Engineer: The target is a bacterial transcriptional regulator of the ArsR family.

Target sequence: MTEQEAVEFGKAVGDLTRQRILRFCCCTPKSVGDIAKQVEVRQPTASHHLAILEKAKLVERDQHGKVVYYQVNQERMANCCGALMMNLAPEDSTTQAFQAHCCEC

Starting binder: SNAMILFLQIQFVRYIISKFKGLKKIAEKLNKVGMMLDDGGDEKKIRKNLKKVAEELLKVVKKKPDTERNRRFKKILRAIIEKNS

Predicted starting complex, target first:
């Protein structure tokens, strides 16, 4: 992951509403309606945030009939988190541990 | 910022949880830590609770097969525990 890609990830998660969406969608798929309700915004606003997260490949969209669901891509999140830690805090001991994981061979 | 670093640490703990089955209670505890961070809660309390979740998860990973992946998970969890002590 390039330094610029880590910056774009930081922009994608540097918003409180998007952080709340990521936490809510972490582990099971959630509908756009449930996401909007959970983070206390109207559906068009939730869809706007989800489009940003999807463009960053942090969430995966899945349509079941008339309902659209989103779920976090946990592998992508972990890789992006490791890269951003390297930019923000290269000397931090957690950064070193994260880097060892991201470089698995 | 400290808030972003804590957010990233939480995401790594969540990632590790996702690799094992039956950790719903640990995941719920981690979600509460995430909510405290989102709400601008007391940093010392957030770090204390993140440390507790990481310690609980470390005990689970220690009981798993000694694979290279699981050794890396333990290393990450130990680093998070130390940083939030």
């Amino acid at each position: 992951m390039t330094e610029q890609e880590a910056v774009e990830f930081g922009k994608a998660v540097g918003d409180l509403t998007r952080q709340r969406i990521l936490r809510f969608c972490c582990c099971t798929p959630k509908s756009v309606g449930d996401i909007a309700k959970q983070v206390e915004v109207r559906q068009p606003t939730a869809s706007h945030h989800l489009a940003i997260l999807e463009k960053a490949k942090l969430v995966e969209r899945d349509q079941h009939g008339k309902v659209v669901y989103y779920q976090v891509n946990q592998e992508r999140m972990a890789n992006c988190c490791g890269a951003l830690m390297m930019n923000l805090a290269p000397e931090d001991s957690t950064t070193q541990a994260f880097q060892a994981h991201c470089c698995e061979c | 910022s400290n808030a972003m670093i804590l957010f990233l640490q939480i995401q790594f703990v969540r990632y590790i949880i996702s690799k094992f089955k039956g950790l719903k209670k640990i995941a719920e505890k981690l979600n509460k830590v995430g909510m405290m961070l989102d709400d601008g809660g007391d940093e010392k309390k957030i770090r204390k609770n993140l440390k507790k979740v990481a310690e609980e998860l470390l005990k689970v990973v220690k009981k798993k097969p000694d694979t290279e992946r699981n050794r890396r998970f333990k290393k990450i969890l130990r680093a998070i525990i130390e940083k939030n002590s």

Analyst: All structures and binding outcomes here are computational predictions, and none has been measured.

Engineer: I'm thinking about Gln9 to Glu, Gln11 to Asp and Lys83 to Ile for the binder. Worth it?

Analyst: Probably not; predicted binding falls sharply, so we keep the starting design. The variant has no reliable pose. Asp11 would put a charge where glutamine rests against the target's Met77 and Cys81, and Ile83 cannot keep lysine's salt bridge to target Asp92. Either could hurt.

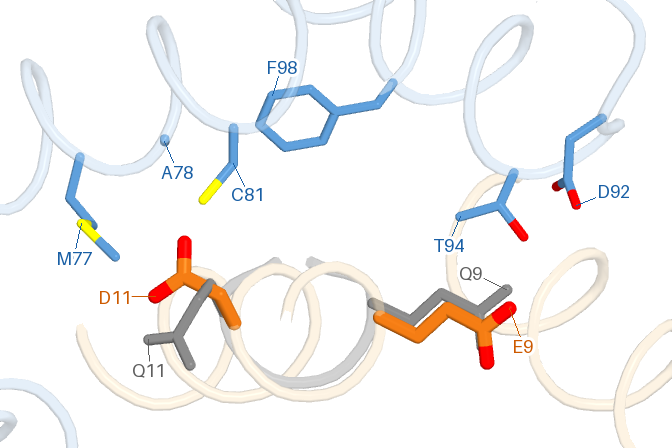
Binder Gln11 to Asp and Gln9 to Glu with target Met77, Cys81 and Phe98, showing old side chains in gray, new ones in orange and target residues in blue. Each close-up shows one of several predicted models, with close polar atoms joined by dashes; some don't hold up in repeat predictions, and the text doesn't count them.

Engineer: If I introduce Phe7 to Tyr, Leu8 to Lys and Ile80 to Val, does binding go down?

Analyst: Yes, it is predicted to drop steeply, with no dependable placement. In the parent, our best design so far, Leu8 nestles among the target's Phe9, Cys81, Leu84 and Met85. Burying lysine's charge there is a plausible cause, though the other mutations may contribute.

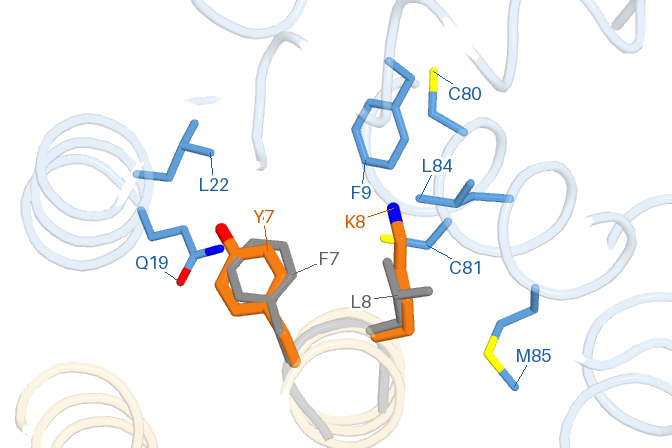
Binder Leu8 to Lys and Phe7 to Tyr, overlaid on the parent's pose, with target Phe9, Gln19, Cys81 and Leu84.

Engineer: After Gln11 to Trp and Arg72 to Phe, how well does this binder bind?

Analyst: Much better, by prediction, and this becomes the parent. Gln11 reached the target's Met77 and Cys81. Trp11 spreads across target Leu22, Arg23, Cys26, Val72, Met77 and Ala78, and hydrogen-bonds to the Leu22 backbone. Its broad ring seems to suit this mostly nonpolar pocket.

Phe72 gives up arginine's salt bridge to target Glu104 and leans on target Phe98. The pose also shifts, so the credit cannot be divided.

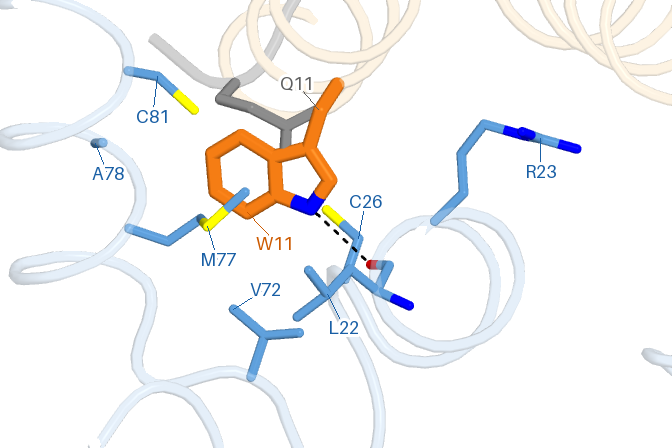
Binder Gln11 to Trp with target Leu22, Cys26, Val72 and Met77.

Engineer: Would Gln9 to Leu with Asp38 to Gln be worthwhile?

Analyst: Probably not; a large loss of binding is predicted. Leu9 picks up the target's Thr94, but position 38 trades salt bridges with target Arg20 and Arg23 for a hydrogen bond to Arg23 and contact with Leu16 and Arg20. A neutral amide may be a poor substitute for an acid beside those arginines.

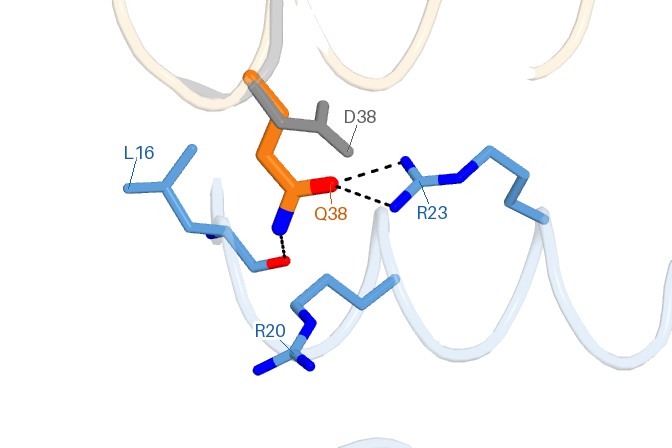
Binder Asp38 to Gln, with the parent overlaid on the new pose, beside target Leu16, Arg20 and Arg23.

Engineer: Does binding go down with Leu8 to Tyr and Lys75 to Arg?

Analyst: Yes, the prediction is far worse, and the pose is uncertain. Lys75 only grazes the target, while Leu8 sits against target Phe9, Cys81 and Leu84. I suspect that tyrosine is too bulky or polar for that spot.

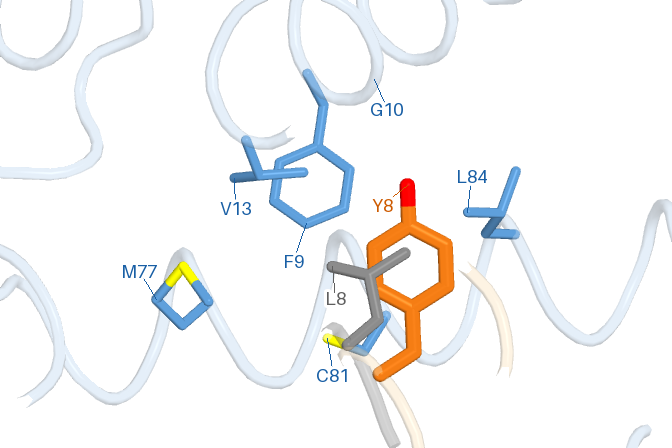
Binder Leu8 to Tyr with target Phe9, Cys81 and Leu84.

Engineer: How well does it bind after Ala79 to Leu and Lys83 to Leu?

Analyst: Probably far less well than the parent. Leu79 reaches the target's Met85, where alanine had no stable contact, and Leu83 loses lysine's faint touch on target Ala89. These small differences don't explain so large a predicted drop.

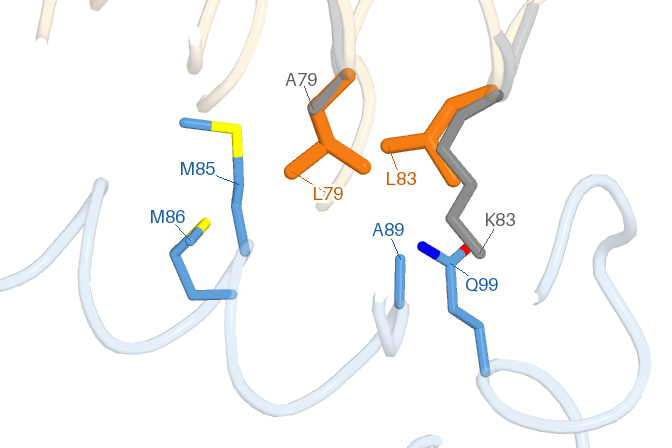
Binder Ala79 to Leu and Lys83 to Leu, with the parent overlaid on the new pose, near target Met85 and Ala89.

Engineer: What about Met4 to Ile, Ile5 to Tyr and Lys83 to Leu? Worth it?

Analyst: Probably not; predicted binding plunges, and no trustworthy pose emerges. The parent's Met4 rests on target Val13 and its Ile5 on target Leu88. Branched isoleucine and bulky tyrosine may fit those surfaces poorly, but Leu83 was also in the previous step, so the cause is unclear.

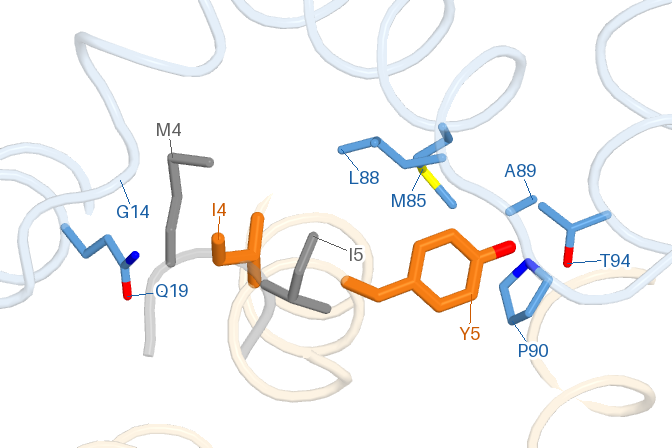
Binder Met4 to Ile and Ile5 to Tyr with target Met85, Leu88 and Ala89.

Engineer: If I introduce Phe7 to Tyr and return Phe72 to Arg, does binding go down?

Analyst: Yes, it is expected to fall a long way. Tyr7 keeps the target's Gln19 and gains Val13, but leaves Leu22 and Met77. Arg72 touches target His101 instead of Phe98. The pose shifts, and binder Trp11 loses its hydrogen bond. The added hydroxyl may disturb the nonpolar packing, though the reversion could matter as much.

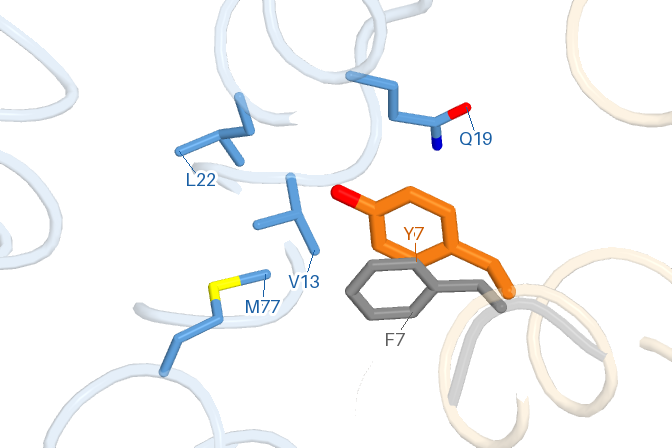
Binder Phe7 to Tyr, with the parent overlaid on the new pose, beside target Val13, Gln19, Leu22 and Met77.

Engineer: And how does it bind after Tyr15 to His, Asp38 to Tyr and Ala79 to Tyr?

Analyst: Far less well, by prediction, with no credible placement. Histidine offers less surface than Tyr15 lays against the target's Gln74 and Ala78, and Tyr38 removes the charge paired with target Arg20 and Arg23. Either is a possible cause, as is the added bulk at 79.

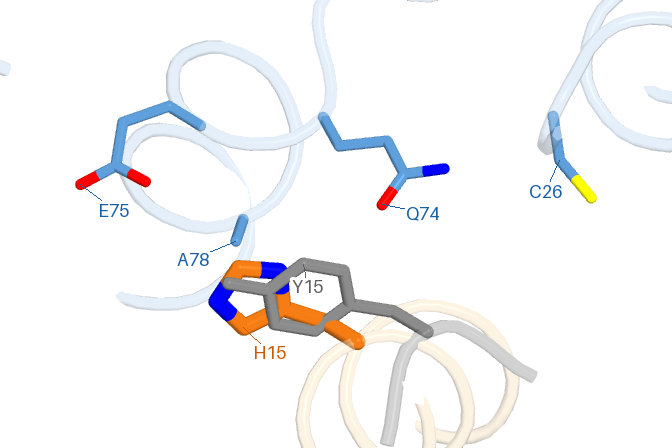
Binder Tyr15 to His with target Gln74, Glu75 and Ala78.

Engineer: I'm considering Phe7 to Trp, Ile76 to Leu and Ala79 to Met. Worth it?

Analyst: Probably not; a large drop in binding is predicted. Trp7 keeps phenylalanine's partners and adds the target's Val13. Leu76 and Met79 form contacts where there were no stable ones, with target Thr94 and with Ser93 and Ala97 respectively. Binder Met4, Ile5 and Leu8 shed old contacts while others form, leaving no clear explanation.

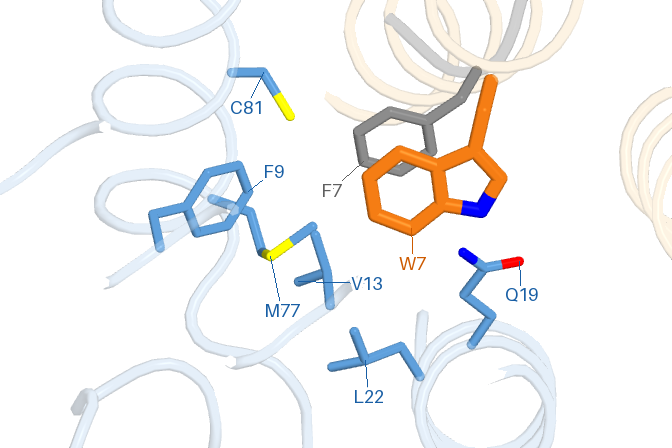
Binder Phe7 to Trp, with the parent overlaid on the new pose, beside target Val13, Gln19, Leu22 and Met77.

Engineer: With Phe7 to Trp, Asn31 to Gln and Asp38 to Glu, does binding go down?

Analyst: No, it is predicted to go up, making this the new parent. Trp7 adds the target's Phe9 and Val13. Gln31 lies against target Arg23 and hydrogen-bonds to its backbone, where asparagine had no lasting contact. Glu38 retains the Arg23 salt bridge, loses the one to Arg20, and lies along both arginines and target Leu16.

The extra methylene at 31 and 38 plausibly supplies useful reach. Trp7 was also in the previous step, so it doesn't ensure a gain.

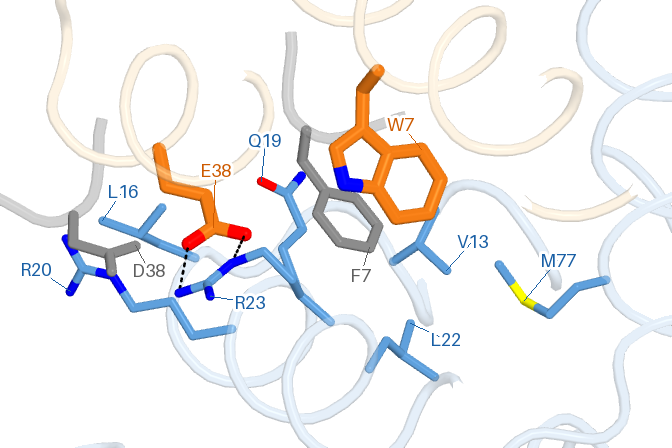
Binder Phe7 to Trp and Asp38 to Glu with target Val13, Leu16, Arg20 and Arg23.

Engineer: After Ile5 to Met, Phe12 to Ile and Lys75 to Glu, how well does it bind?

Analyst: Probably better than before, so these mutations carry forward. Ile5 touched the target's Met85, and the longer, flexible Met5 also reaches Leu88, Ala89 and Asp92. Ile12 keeps only target Phe98 from phenylalanine's wider patch, and position 75 still just brushes the target. Binder Glu38 also forms a salt bridge to target Arg20. Met5 is an appealing explanation, but it isn't isolated.

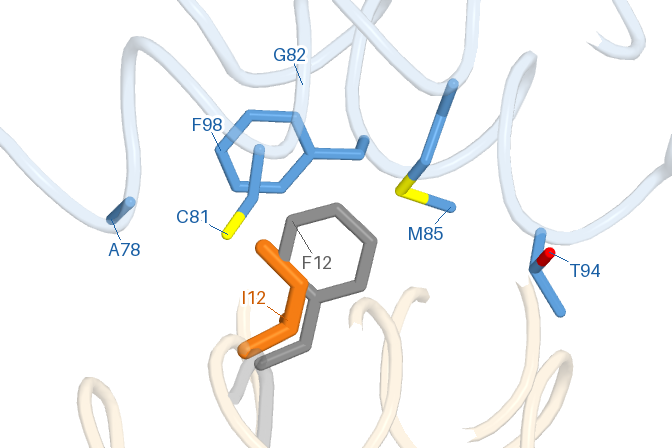
Binder Phe12 to Ile with target Cys81, Met85 and Phe98.

Engineer: Are Ser18 to Thr, Glu38 to Leu and Lys45 to Glu worth making?

Analyst: Probably not; binding is predicted to fall. Thr18 settles against the target's Gln74, and position 45 stays out of contact. Leu38 lies on target Leu16, Gln19 and Arg20 but forfeits the salt bridges to Arg20 and Arg23. Nonpolar contact may only partly make up for them.

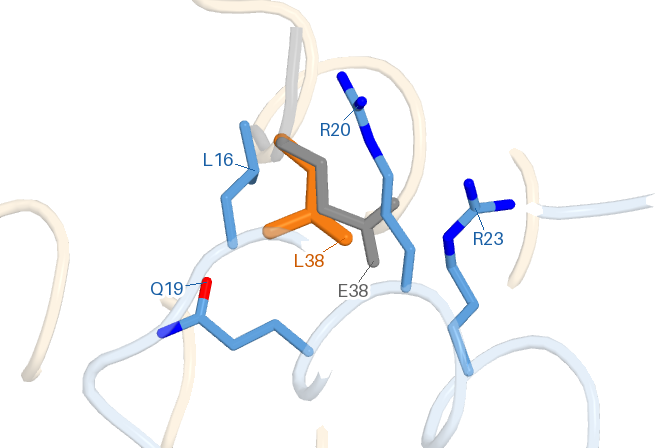
Binder Glu38 to Leu with target Leu16, Gln19, Arg20 and Arg23.

Engineer: If I introduce Met5 to Ile, Leu8 to Gly and Gln31 to Asp, does binding go down?

Analyst: Yes, sharply in the prediction, and the pose cannot be trusted. Gly8 removes the side chain lying against the target's Cys81, Leu84 and Met85, and may loosen the helix. Ile5 and Asp31 also shorten side chains that were reaching the target, so all are suspects.

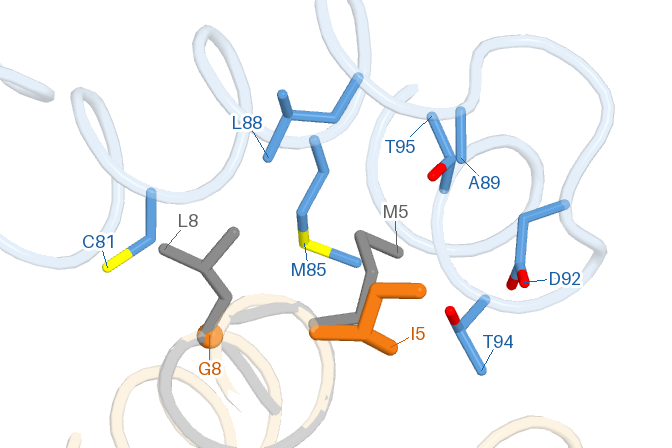
Binder Met5 to Ile and Leu8 to Gly, overlaid on the parent's pose, with target Cys81, Met85 and Leu88.

Engineer: How well does it bind after Met5 to Ile, Glu38 to Asp and Ile76 to Arg?

Analyst: Probably much less well. Ile5 only skims the target's Leu88 and Ala89. Asp38 keeps the salt bridge to target Arg23 but loses Leu16 and Arg20, which suggests that length matters alongside charge. Arg76 keeps target Phe98 but loses Ala97, and brings a charge to a nonpolar surface.

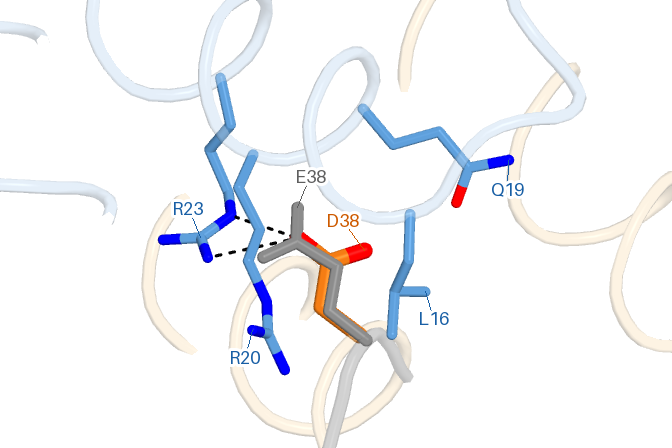
Binder Glu38 to Asp with target Leu16, Arg20 and Arg23.

Engineer: I'm thinking about Gly34 to Ser, Glu38 to Tyr and Arg69 to Tyr. Worth it?

Analyst: Probably not; predicted binding falls heavily. Positions 34 and 69 have little or no target contact before or after. Tyr38 lies against the target's Arg20 and Arg23 without salt bridges, and binder Gln31 loses its hold on Arg23. Disruption of that polar cluster is a likely cause.

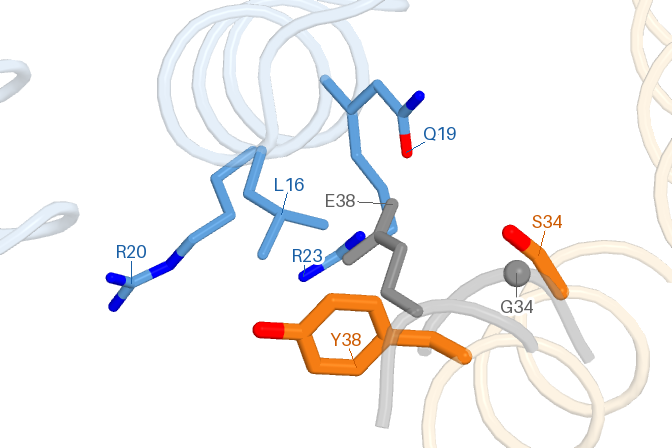
Binder Glu38 to Tyr and Gly34 to Ser with target Leu16, Arg20 and Arg23.

Engineer: Which design comes out best overall?

Analyst: The parent carrying Met5, Trp7, Trp11, Ile12, Gln31, Glu38, Phe72 and Glu75. It is predicted to bind far better than the start, with a confidently modelled interface.

Final binder: SNAMMLWLQIWIVRYIISKFKGLKKIAEKLQKVGMMLEDGGDEKKIRKNLKKVAEELLKVVKKKPDTERNRFFKEILRAIIEKNS

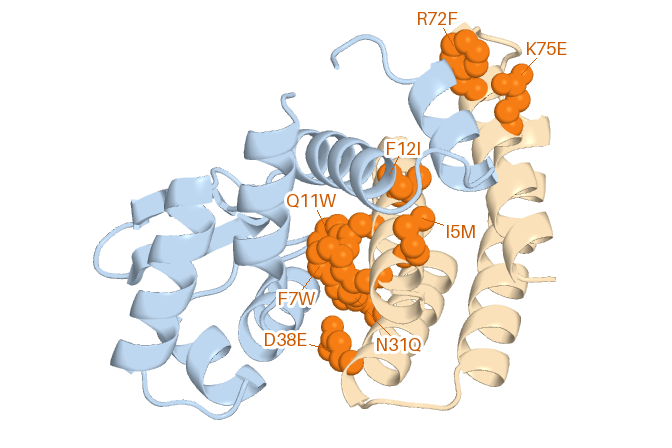
The whole final complex, with the target in pale blue, the binder in pale orange and side chains that differ from the start as orange spheres.

Engineer: So what does this target want from a binder?

Analyst: The predictions favor a nonpolar face on the binder's first helix. Trp7 and Trp11 lay broad rings around the target's Leu22 and Met77, Leu8 fits against target Cys81, Leu84 and Met85, and flexible Met5 reaches toward target Leu88. Binder Tyr15 covers target Gln74 and Ala78.

On the second helix, they favor a long acid at 38 for the target's Arg20 and Arg23, supported by binder Gln31 and Asp39. On the fourth, nonpolar Phe72 and Ile76 meet target His101 and Phe98 respectively, while Lys83 pairs with target Asp92.

The predictions argue against lysine, tyrosine or glycine at 8, tyrosine at 7, aspartate at 11, neutral residues at 38, larger ones at 79, and replacing Lys83 with a nonpolar residue. Every mutation came with others, so these preferences are inferences.